# Side-chain replacements in a nanobody against an aminosugar N-acetyltransferase

A loop phenylalanine, its ring contacted by several binder side chains, marks the site on dTDP-3-amino-3,6-dideoxy-alpha-D-galactopyranose 3-N-acetyltransferase where this nanobody is modelled. All structures and binding effects described here are computed, and none comes from laboratory measurement.

Target sequence: MNNIKKTAIIKDSKVGRRTKIWEFANVYGCDIGDDCNIGSYVEVQNDVKIGHRVTISSHAFICSLVTIEDDVFVGHGVTTINDIHPPSYKRTGSKDQWKKTLIKKGAVIGSNATIFPVTIGENAIVGAGAVVTKDVSDNCVVTGNPAKIVNRKST

Starting nanobody: QVQLVESGGGLVQAGGTLKLSCAASGSIDRILRMAWYRQAPGKQRELVASILFSDTPDYADSVKGRFTISKDNAENTLYLRMNSLKPEDTAVYYCKALVEIGDDLELYWGQGTQVTVSS

Predicted structure:
């Protein structure tokens, strides 16, 4: 049994068991696994795949062609991008110009980060407010705009 | 602000059991991840086990079936129960936490606790 608030809009989507979808979320054309939390005012667009036990905090924007694997945490107001070169005359609804994003198992995406079409590795950490324009390796921490690897073993 | 304090390390014979604790204190809004790492002499620090925000445990292959990670959310305390200890498990064990403070993410490490497994 899932728990979807009355003000959320769910269309043409699979929503897993015990998944909670909070007020004013807009979710369409996508698959969402079990035991997820989809925060208020989140948009999840068509052709998104979300695994199990994922948290997507309020106001996040999950555009088409994003795959989020199990156990990922997405902070508040995170924005994903699938169109790197968006002149208005190219807005035809065709997906052939859009790029994919993969956020692997256990990654943490800090609040207000901007995620370009990249692969974010398993258990990687994206700092709050980071602008991620390149792939992030497993277990790496990145911060800043543009995001850069932070290598801190001590201190 | 935030402090991680490990305890429970020591000397134990091969095949023995130890339980490590890591207490987190300070101003913490949410703990997004807690983990145990270890560093043997002359080696790089390596992940042993983690608990994700989802409360899902994850283990390094070398410790699966022998170690159990758990968390007490009320006490902000992370545990590592280590069974069937081997000399290869000898290392300084470090607690690590990824915490949310306001809108920021911060990483904290403990000072480490020594585990020595004699043959």
């Amino acid at each position: 049994m899932n728990n979807i608030k009355k003000t959320a809009i769910i269309k043409d989507s699979k929503v897993g068991r015990r998944t909670k979808i909070w007020e004013f979320a807009n979710v369409y054309g996508c698959d969402i696994g079990d035991d997820c939390n989809i925060g208020s005012y989140v948009e999840v667009q068509n052709d998104v795949k979300i695994g199990h036990r994922v948290t997507i905090s309020s106001h996040a924007f999950i555009c088409s062609l994003v795959t989020i694997e199990d156990d990922v945490f997405v902070g508040h107001g995170v924005t994903t991008i699938n169109d790197i070169h968006p002149p208005s005359y190219k807005r035809t609804g065709s997906k052939d110009q859009w790029k994919k994003t993969l956020i692997k198992k256990g990654a943490v995406i800090g609040s207000n980060a901007t995620i370009f079409p990249v692969t974010i590795g398993e258990n990687a950490i994206v700092g709050a407010g980071a602008v991620v324009t390149k792939d992030v390796s497993d277990n790496c921490v990145v911060t800043g705009n543009p995001a850069k690897i932070v290598n801190r073993k001590s201190t | 602000q935030v402090q991680l304090v490990e305890s429970g390390g020591g000397l134990v014979q091969a095949g023995g059991t130890l339980k490590l604790s890591c207490a987190a204190s300070g101003s913490i809004d949410r703990i997004l991840r807690m983990a145990w790492y270890r560093q043997a002499p002359g080696k790089q620090r390596e992940l042993v086990a983690s608990i994700l925000f989802s409360d899902t445990p994850d283990y390094a292959d070398s410790v699966k079936g022998r170690f159990t990670i758990s968390k007490d959310n009320a006490e902000n305390t992370l545990y590592l129960r280590m069974n069937s200890l081997k000399p290869e498990d000898t290392a300084v064990y470090y607690c690590k936490a990824l915490v949310e403070i306001g809108d920021d993410l911060e990483l904290y490490w403990g000072q480490g606790t020594q585990v020595t497994v004699s043959s």

Numbering runs sequentially along each chain, without an antibody scheme. The phenylalanine is target Phe73, met by binder Arg30, Leu32 and Phe53. The binder's CDR2 loop faces target Arg53 and Asp71, while CDR3 lies against target Val108, Gly110 and Ile125. Each step replaces binder residues in the template, the best design up to that point.

## Step 1: Asp103→Phe/Leu107→Phe

In CDR3, Asp103 only grazes target Ser111 and Ala128, and Leu107 brushes target Ile125 and Val141. The Asp103→Phe/Leu107→Phe variant shows improved predicted binding and becomes the template.

Phe103 packs against target Ser111 and Phe107 against Ile125, while binder Arg30 gains a hydrogen bond to target Ser57. Trading a charge for nonpolar surface and firming up loose contacts plausibly helps, although neither replacement is tested alone.

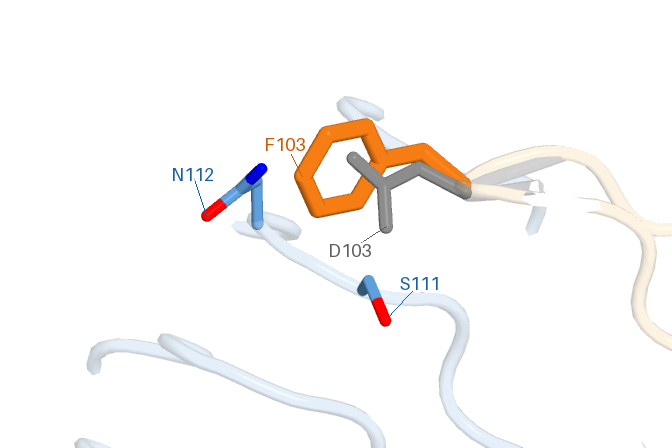
Asp103→Phe beside target Ser111 and Asn112, with the old side chain gray, the new one orange and target residues blue. Here and below, any dashes link polar atoms that lie close in one sampled model; only those that persist from model to model count as bonds in the text.

## Step 2: Ser54→Tyr/Asp104→Glu

Ser54 lies against target Arg53 and Asp71 and hydrogen-bonds to the latter; Asp104 scarcely reaches target Ala128. Making these replacements in CDR2 and CDR3 is predicted to weaken binding greatly.

The variant has no reliable placement on the target. Tyrosine holds its hydroxyl much farther from the backbone than serine does, so it may forfeit the Asp71 bond and crowd its neighbours.

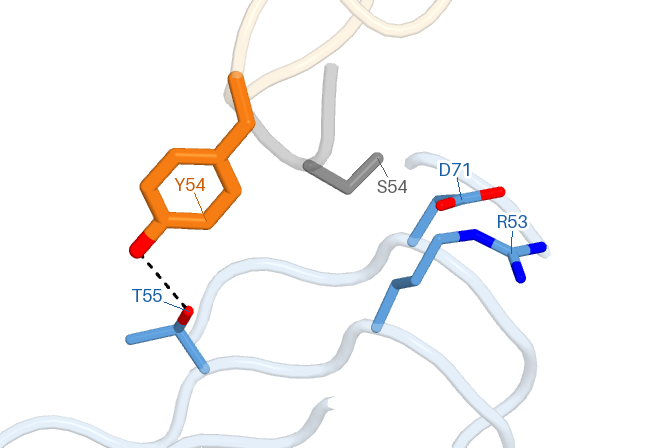
Ser54→Tyr with target Arg53, Thr55 and Asp71.

## Step 3: Arg33→Ala/Leu52→Pro

Arg33 hydrogen-bonds to the backbone of target Gly106 and Asn123 and rests on Asn123 and Ile125, while Leu52 contacts target Asp71. With alanine and proline in their places, predicted affinity falls steeply.

No dependable complex emerges. Alanine cannot supply arginine's side-chain hydrogen bonds, and proline may distort CDR2; either could suffice.

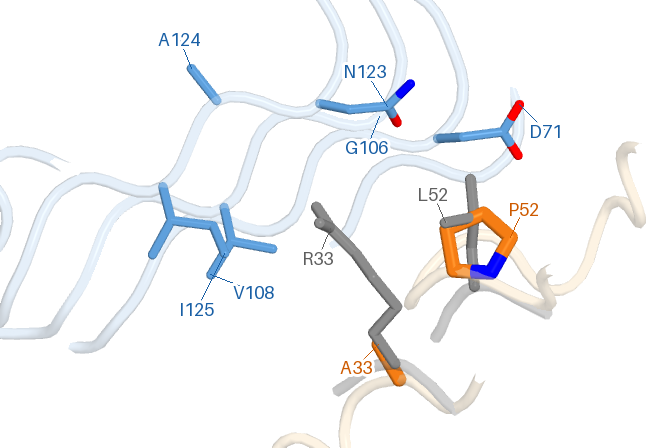
Arg33→Ala/Leu52→Pro overlaid on the template pose, near target Asp71, Gly106, Asn123 and Ile125.

## Step 4: Phe53→Arg/Phe103→Trp

Binder Phe53 sits against target Thr55 and Phe73, and Phe103 against target Ser111. The Phe53→Arg/Phe103→Trp variant shows much lower predicted binding.

Its orientation is uncertain. The new arginine would substitute a positive charge for ring packing, close to the target's own Arg53, and tryptophan may be too broad for position 103.

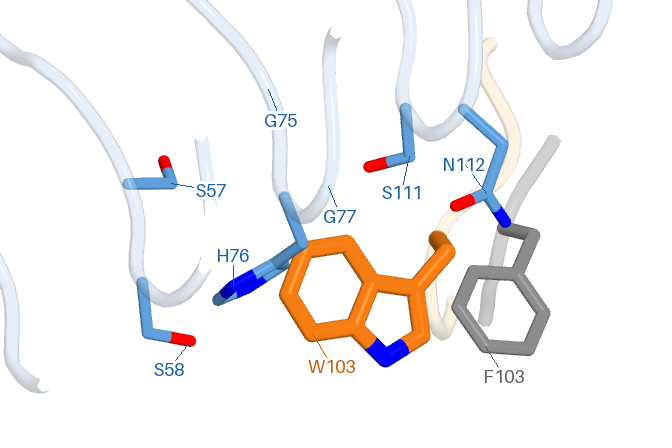
Phe103→Trp overlaid on the template pose, near target His76, Ser111 and Asn112.

## Step 5: Leu98→Lys/Leu105→Tyr

Leu98 packs against target Val108 and Ile125, and Leu105 lies over target Gly110. This pair of CDR3 replacements is expected to weaken binding severely.

The model finds no convincing arrangement. Lysine would bring a charge onto a hydrocarbon patch that offers no compensation, and tyrosine may not fit as closely over the glycine.

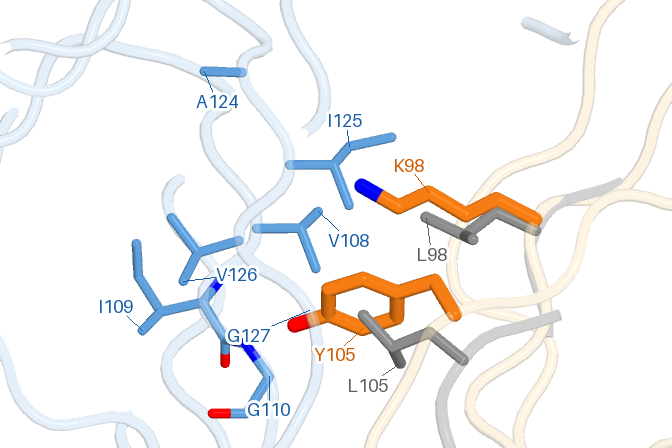
Leu98→Lys/Leu105→Tyr overlaid on the template pose, near target Val108, Gly110 and Ile125.

## Step 6: Arg30→Lys/Leu32→Phe/Phe53→Val

All three original residues contact target Phe73, and Arg30 also hydrogen-bonds to target Ser57 and His76. When the binder is modified at these positions together, its computed affinity drops sharply.

The binding mode is unresolved. Lysine retains the charge but lacks arginine's flat, branched hydrogen-bonding group. Enlarging residue 32 while shrinking residue 53 probably also spoils the fit around the target ring.

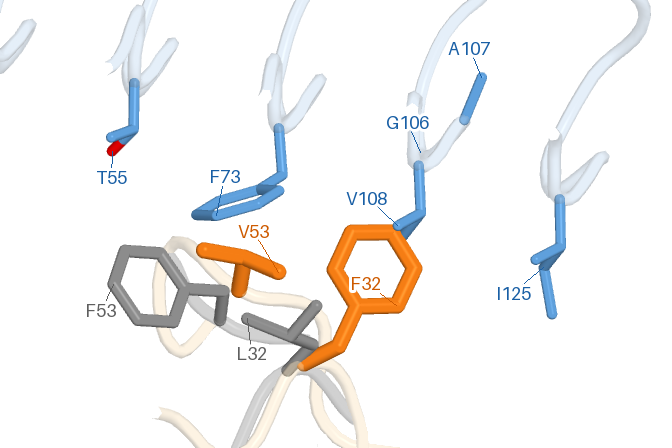
Leu32→Phe/Phe53→Val overlaid on the template pose, near target Thr55, Phe73 and Val108.

## Step 7: Asp29→Ser/Leu32→Ile/Pro57→Thr

Binder Asp29 and Pro57 have no persistent target contacts, whereas Leu32 touches target Phe73. The Asp29→Ser/Leu32→Ile/Pro57→Thr variant shows greatly improved predicted binding and becomes the template, retaining the phenylalanines from step 1.

Ile32 contacts both Phe73 and Val108 of the target. Binder Phe53 extends its packing to target Asp71 and Val72, and Phe103 to Asn112, although Ser54 loses its packing on Asp71. Isoleucine branches nearer the backbone than leucine and may fill this space better. Ser29 and Thr57 form no steady contacts but could influence loop shape, so the gain belongs to the set.

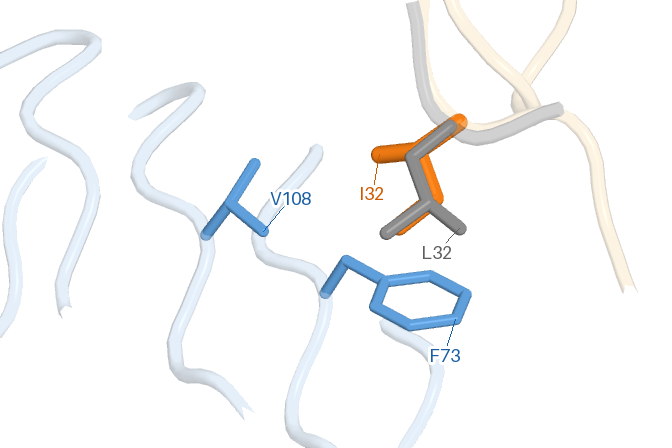
Leu32→Ile with target Phe73 and Val108.

## Step 8: Arg30→Gln/Leu98→Pro/Glu100→Asp

Arg30 links target Ser57, His76 and Phe73, Leu98 covers target Val108 and Ile125, and Glu100 skims target Phe73, His76 and Ser111. These CDR1 and CDR3 replacements are predicted to weaken binding substantially.

No trustworthy pose results. Glutamine lacks arginine's reach, and proline both reduces nonpolar coverage and constrains the backbone. The effect of shortening residue 100 cannot be separated out.

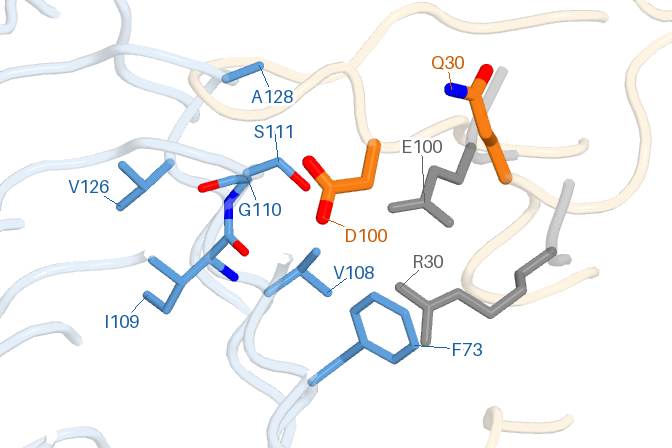
Arg30→Gln/Glu100→Asp overlaid on the template pose, near target Phe73, Ser111 and Ala128.

## Step 9: Arg30→Asn/Leu98→Phe

The residues replaced are again the arginine bonded to target Ser57 and His76 and the leucine on target Val108 and Ile125. With this modification, the binder's predicted affinity falls markedly.

The complex is poorly defined. Asparagine is probably too short to preserve the hydrogen bonds. Phenylalanine keeps position 98 hydrophobic, but a rigid ring may not fit where a branched chain does.

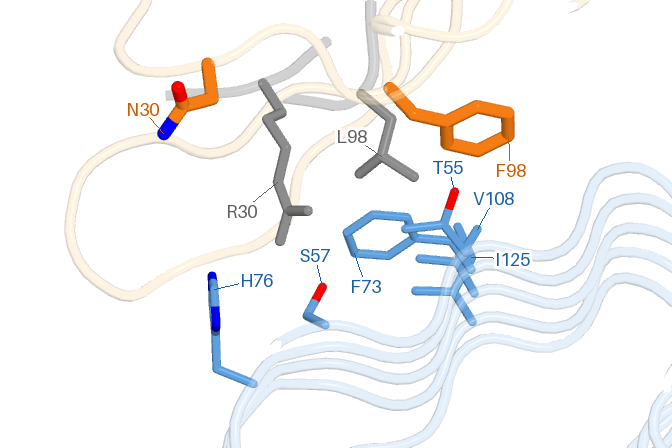
Arg30→Asn/Leu98→Phe with target Ser57, Phe73, His76, Val108 and Ile125.

## Step 10: Ile32→Phe/Phe103→Asp

Ile32 bridges target Phe73 and Val108, and Phe103 now rests on target His76, Ser111 and Asn112. The Ile32→Phe/Phe103→Asp variant shows greatly reduced binding in the prediction.

It cannot be positioned with confidence. Restoring aspartate undoes part of step 1, and a ring at position 32, also present in step 6, may overfill the space beside Phe73.

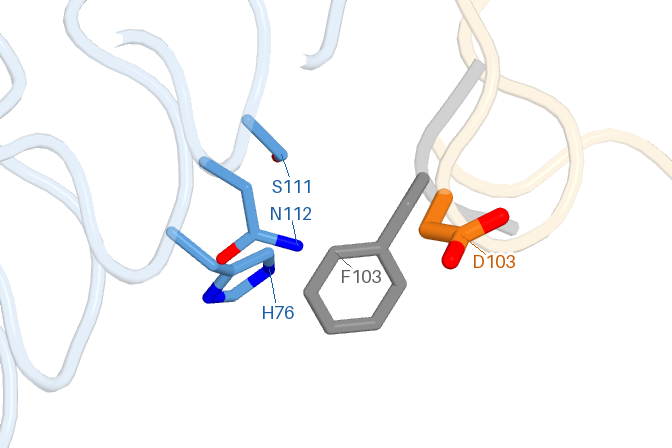
Phe103→Asp overlaid on the template pose, near target His76, Ser111 and Asn112.

## Step 11: Arg30→Lys/Phe103→Tyr/Leu105→Arg

Arg30 and Phe103 both contact target His76, among other partners, while Leu105 covers target Val108 and Gly110. This triple replacement in the binder is predicted to weaken binding heavily.

Again no credible geometry is obtained. Lysine and tyrosine look conservative, yet each alters hydrogen bonding, and arginine at 105 would put a charge on a nonpolar surface. Any of them could contribute.

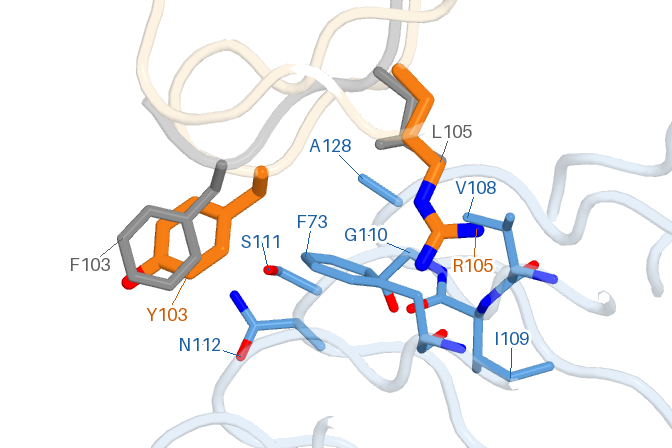
Phe103→Tyr/Leu105→Arg overlaid on the template pose, near target Val108, Gly110, Ser111 and Asn112.

## Step 12: Phe53→Asp/Thr56→Tyr

Binder Phe53 spans target Thr55, Asp71, Val72 and Phe73, and Thr56 hydrogen-bonds to target Arg53 and Asp71. With both CDR2 residues exchanged, modelled affinity falls a long way.

The binder has no well-supported position. Aspartate removes the ring and may be repelled by target Asp71, while tyrosine is unlikely to reproduce threonine's short-range bonds.

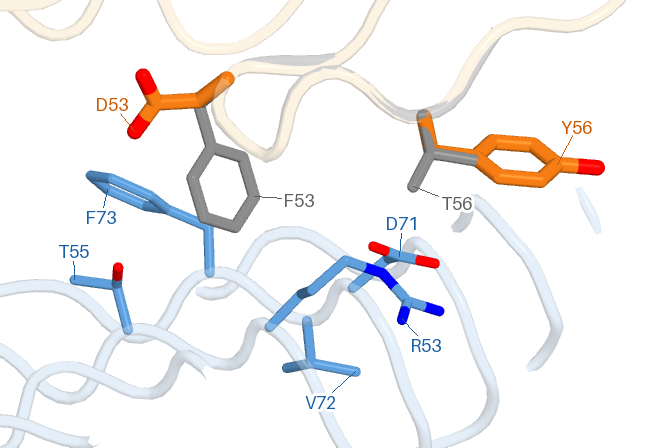
Phe53→Asp/Thr56→Tyr overlaid on the template pose, near target Arg53, Asp71 and Phe73.

## Step 13: Phe103→Ile/Phe107→Leu

Phe103 contacts target His76, Ser111 and Asn112, and Phe107 contacts target Ile125. The Phe103→Ile/Phe107→Leu variant shows essentially unchanged predicted binding, and the step 7 template stays.

Ile103 packs only against Ser111, and Leu107 has no lasting contact. However, binder Arg33 gains a hydrogen bond to the backbone of target Ser154, and binder Tyr37 and Lys96 bond to that of Thr155. These gains may offset the lost packing. Neither ring appears essential, suggesting that step 1 may owe more to nonpolar character at 103 than to aromaticity.

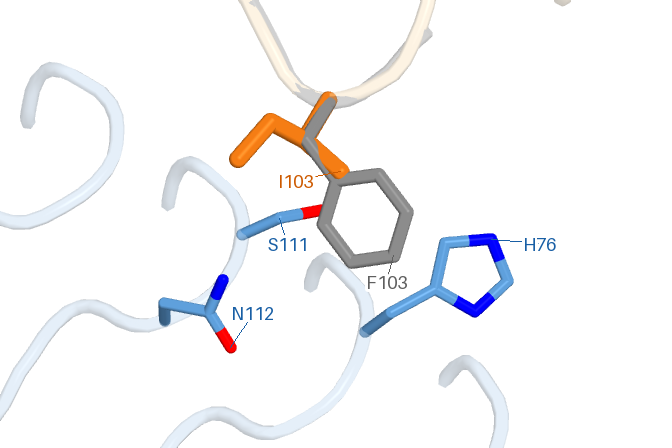
Phe103→Ile with target His76, Ser111 and Asn112.

## Step 14: Ser29→Phe/Ile32→Leu/Ser54→Thr

Ser29 has no regular target partner, Ile32 touches target Phe73 and Val108, and Ser54 contacts target Arg53 and bonds to Asp71. These CDR1 and CDR2 replacements are expected to weaken binding considerably.

The resulting pose is too uncertain to interpret. Leucine reverses part of step 7, but the added bulk at positions 29 and 54 may also matter.

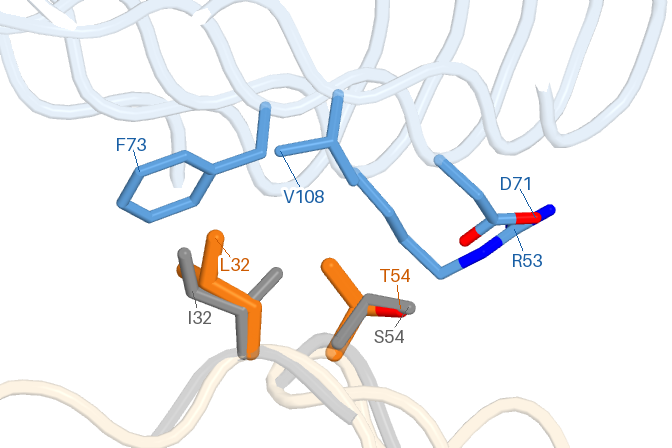
Ile32→Leu/Ser54→Thr overlaid on the template pose, near target Arg53, Asp71, Phe73 and Val108.

## Step 15: Arg30→Tyr/Ile32→Leu/Ser54→Thr

The same changes at Ile32 and Ser54 now accompany replacement of Arg30, which bonds to target Ser57 and His76 and lies against Phe73. The binder's predicted affinity falls sharply.

Tyr30 keeps the Phe73 contact without the hydrogen bonds, and Leu32 reaches Phe73 but not Val108. Binder Phe53 loses its packing on target Asp71, and Phe103 on Asn112. Thr54 preserves the Asp71 bond, so the CDR1 changes seem the likelier cause.

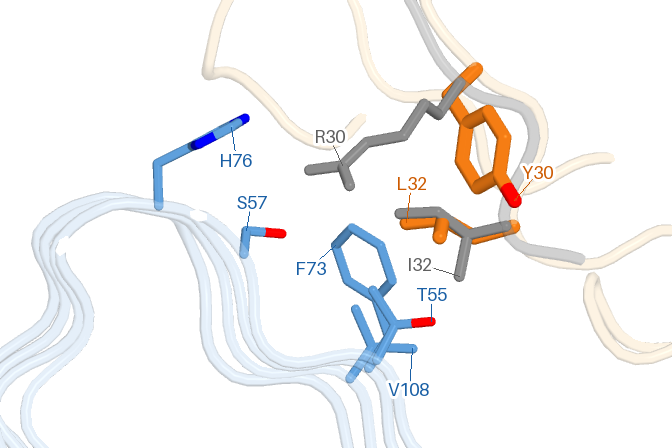
Arg30→Tyr/Ile32→Leu with target Ser57, Phe73, His76 and Val108.

## Step 16: Ile32→Leu/Lys96→Asn/Phe107→Met

Ile32 contacts target Phe73 and Val108, Lys96 just reaches target Thr155, and Phe107 rests on target Ile125. The Ile32→Leu/Lys96→Asn/Phe107→Met variant shows much weaker computed binding.

Leu32 again misses Val108, Asn96 holds no contact, and Met107 only brushes Ile125. Binder Arg30 loses its bonds to target Ser57 and His76, and Arg33 its bond to the Gly106 backbone. Leucine at 32 is common to steps 14 through 16, which suggests, without proving, that isoleucine helps seat CDR1.

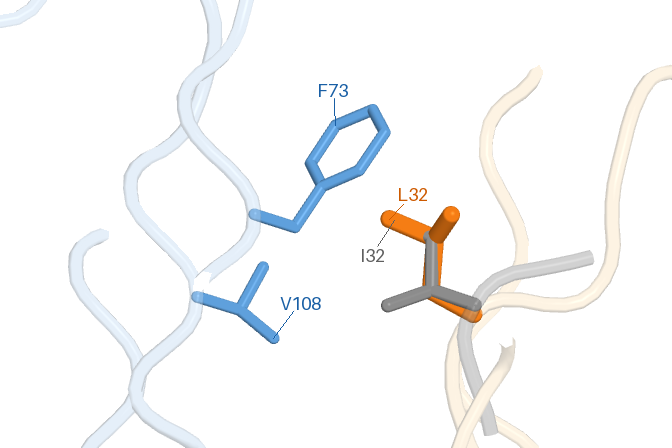
Ile32→Leu with target Phe73 and Val108.

## Step 17: Ile32→His/Phe53→Tyr/Phe107→Ile

Binder Ile32 and Phe53 both pack against target Phe73, and Phe107 against target Ile125. These replacements across all three CDRs are predicted to weaken binding greatly.

The binder shifts. His32 bonds to the backbone of target Asp71 and touches Gly106, Tyr53 moves onto target Arg53, and Ile107 makes no stable contact. Binder Arg30 abandons target Ser57, Phe73 and His76 for Arg53 and the Asp35 backbone, while Glu100 bonds to target Thr55. The new polar contacts apparently cannot compensate for lost packing around Phe73.

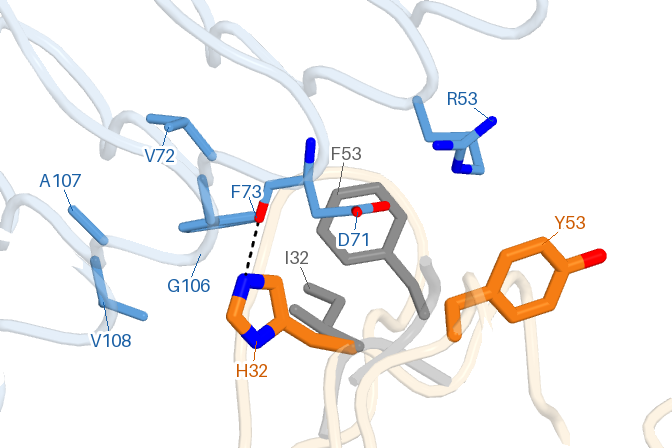
Ile32→His/Phe53→Tyr, with the old binder overlaid on the new pose, near target Arg53, Asp71, Phe73 and Gly106.

## The resulting design and the site's preferences

The best design is that of step 7, carrying Asp29→Ser/Leu32→Ile/Pro57→Thr/Asp103→Phe/Leu107→Phe. Its interface is confidently modelled, and its predicted binding is far better than that of the starting nanobody.

Final nanobody: QVQLVESGGGLVQAGGTLKLSCAASGSISRIIRMAWYRQAPGKQRELVASILFSDTTDYADSVKGRFTISKDNAENTLYLRMNSLKPEDTAVYYCKALVEIGFDLEFYWGQGTQVTVSS

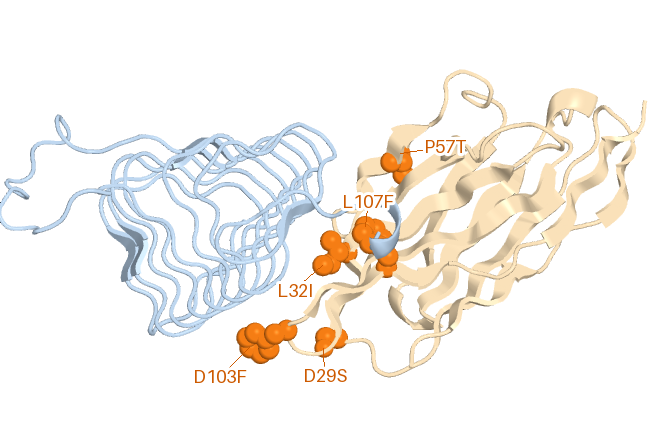
The final complex, with the target pale blue, the binder pale orange and side chains differing from the start as orange spheres.

Because replacements were always combined, preferences at single positions remain inferences. Around target Phe73, the predictions favor binder Arg30, which also bonds to Ser57 and His76; Ile32, which also reaches Val108; and the unsubstituted ring of Phe53. They favor Arg33 for bonding to the target backbone at Gly106 and Asn123, and small hydroxyl side chains at binder positions 54 and 56, alongside Leu52, facing target Arg53 and Asp71.

Over target Val108, Gly110 and Ile125, the predictions favor leucines at binder positions 98 and 105. Positions 103 and 107 allow more latitude, with isoleucine and leucine together serving about as well as two phenylalanines. They argue against charges on the nonpolar contacts, added rings at 32, 54, 56, 98 or 105, and proline at 52 or 98. Even conservative exchanges at 30 and 32 appear only in variants with much weaker predicted binding.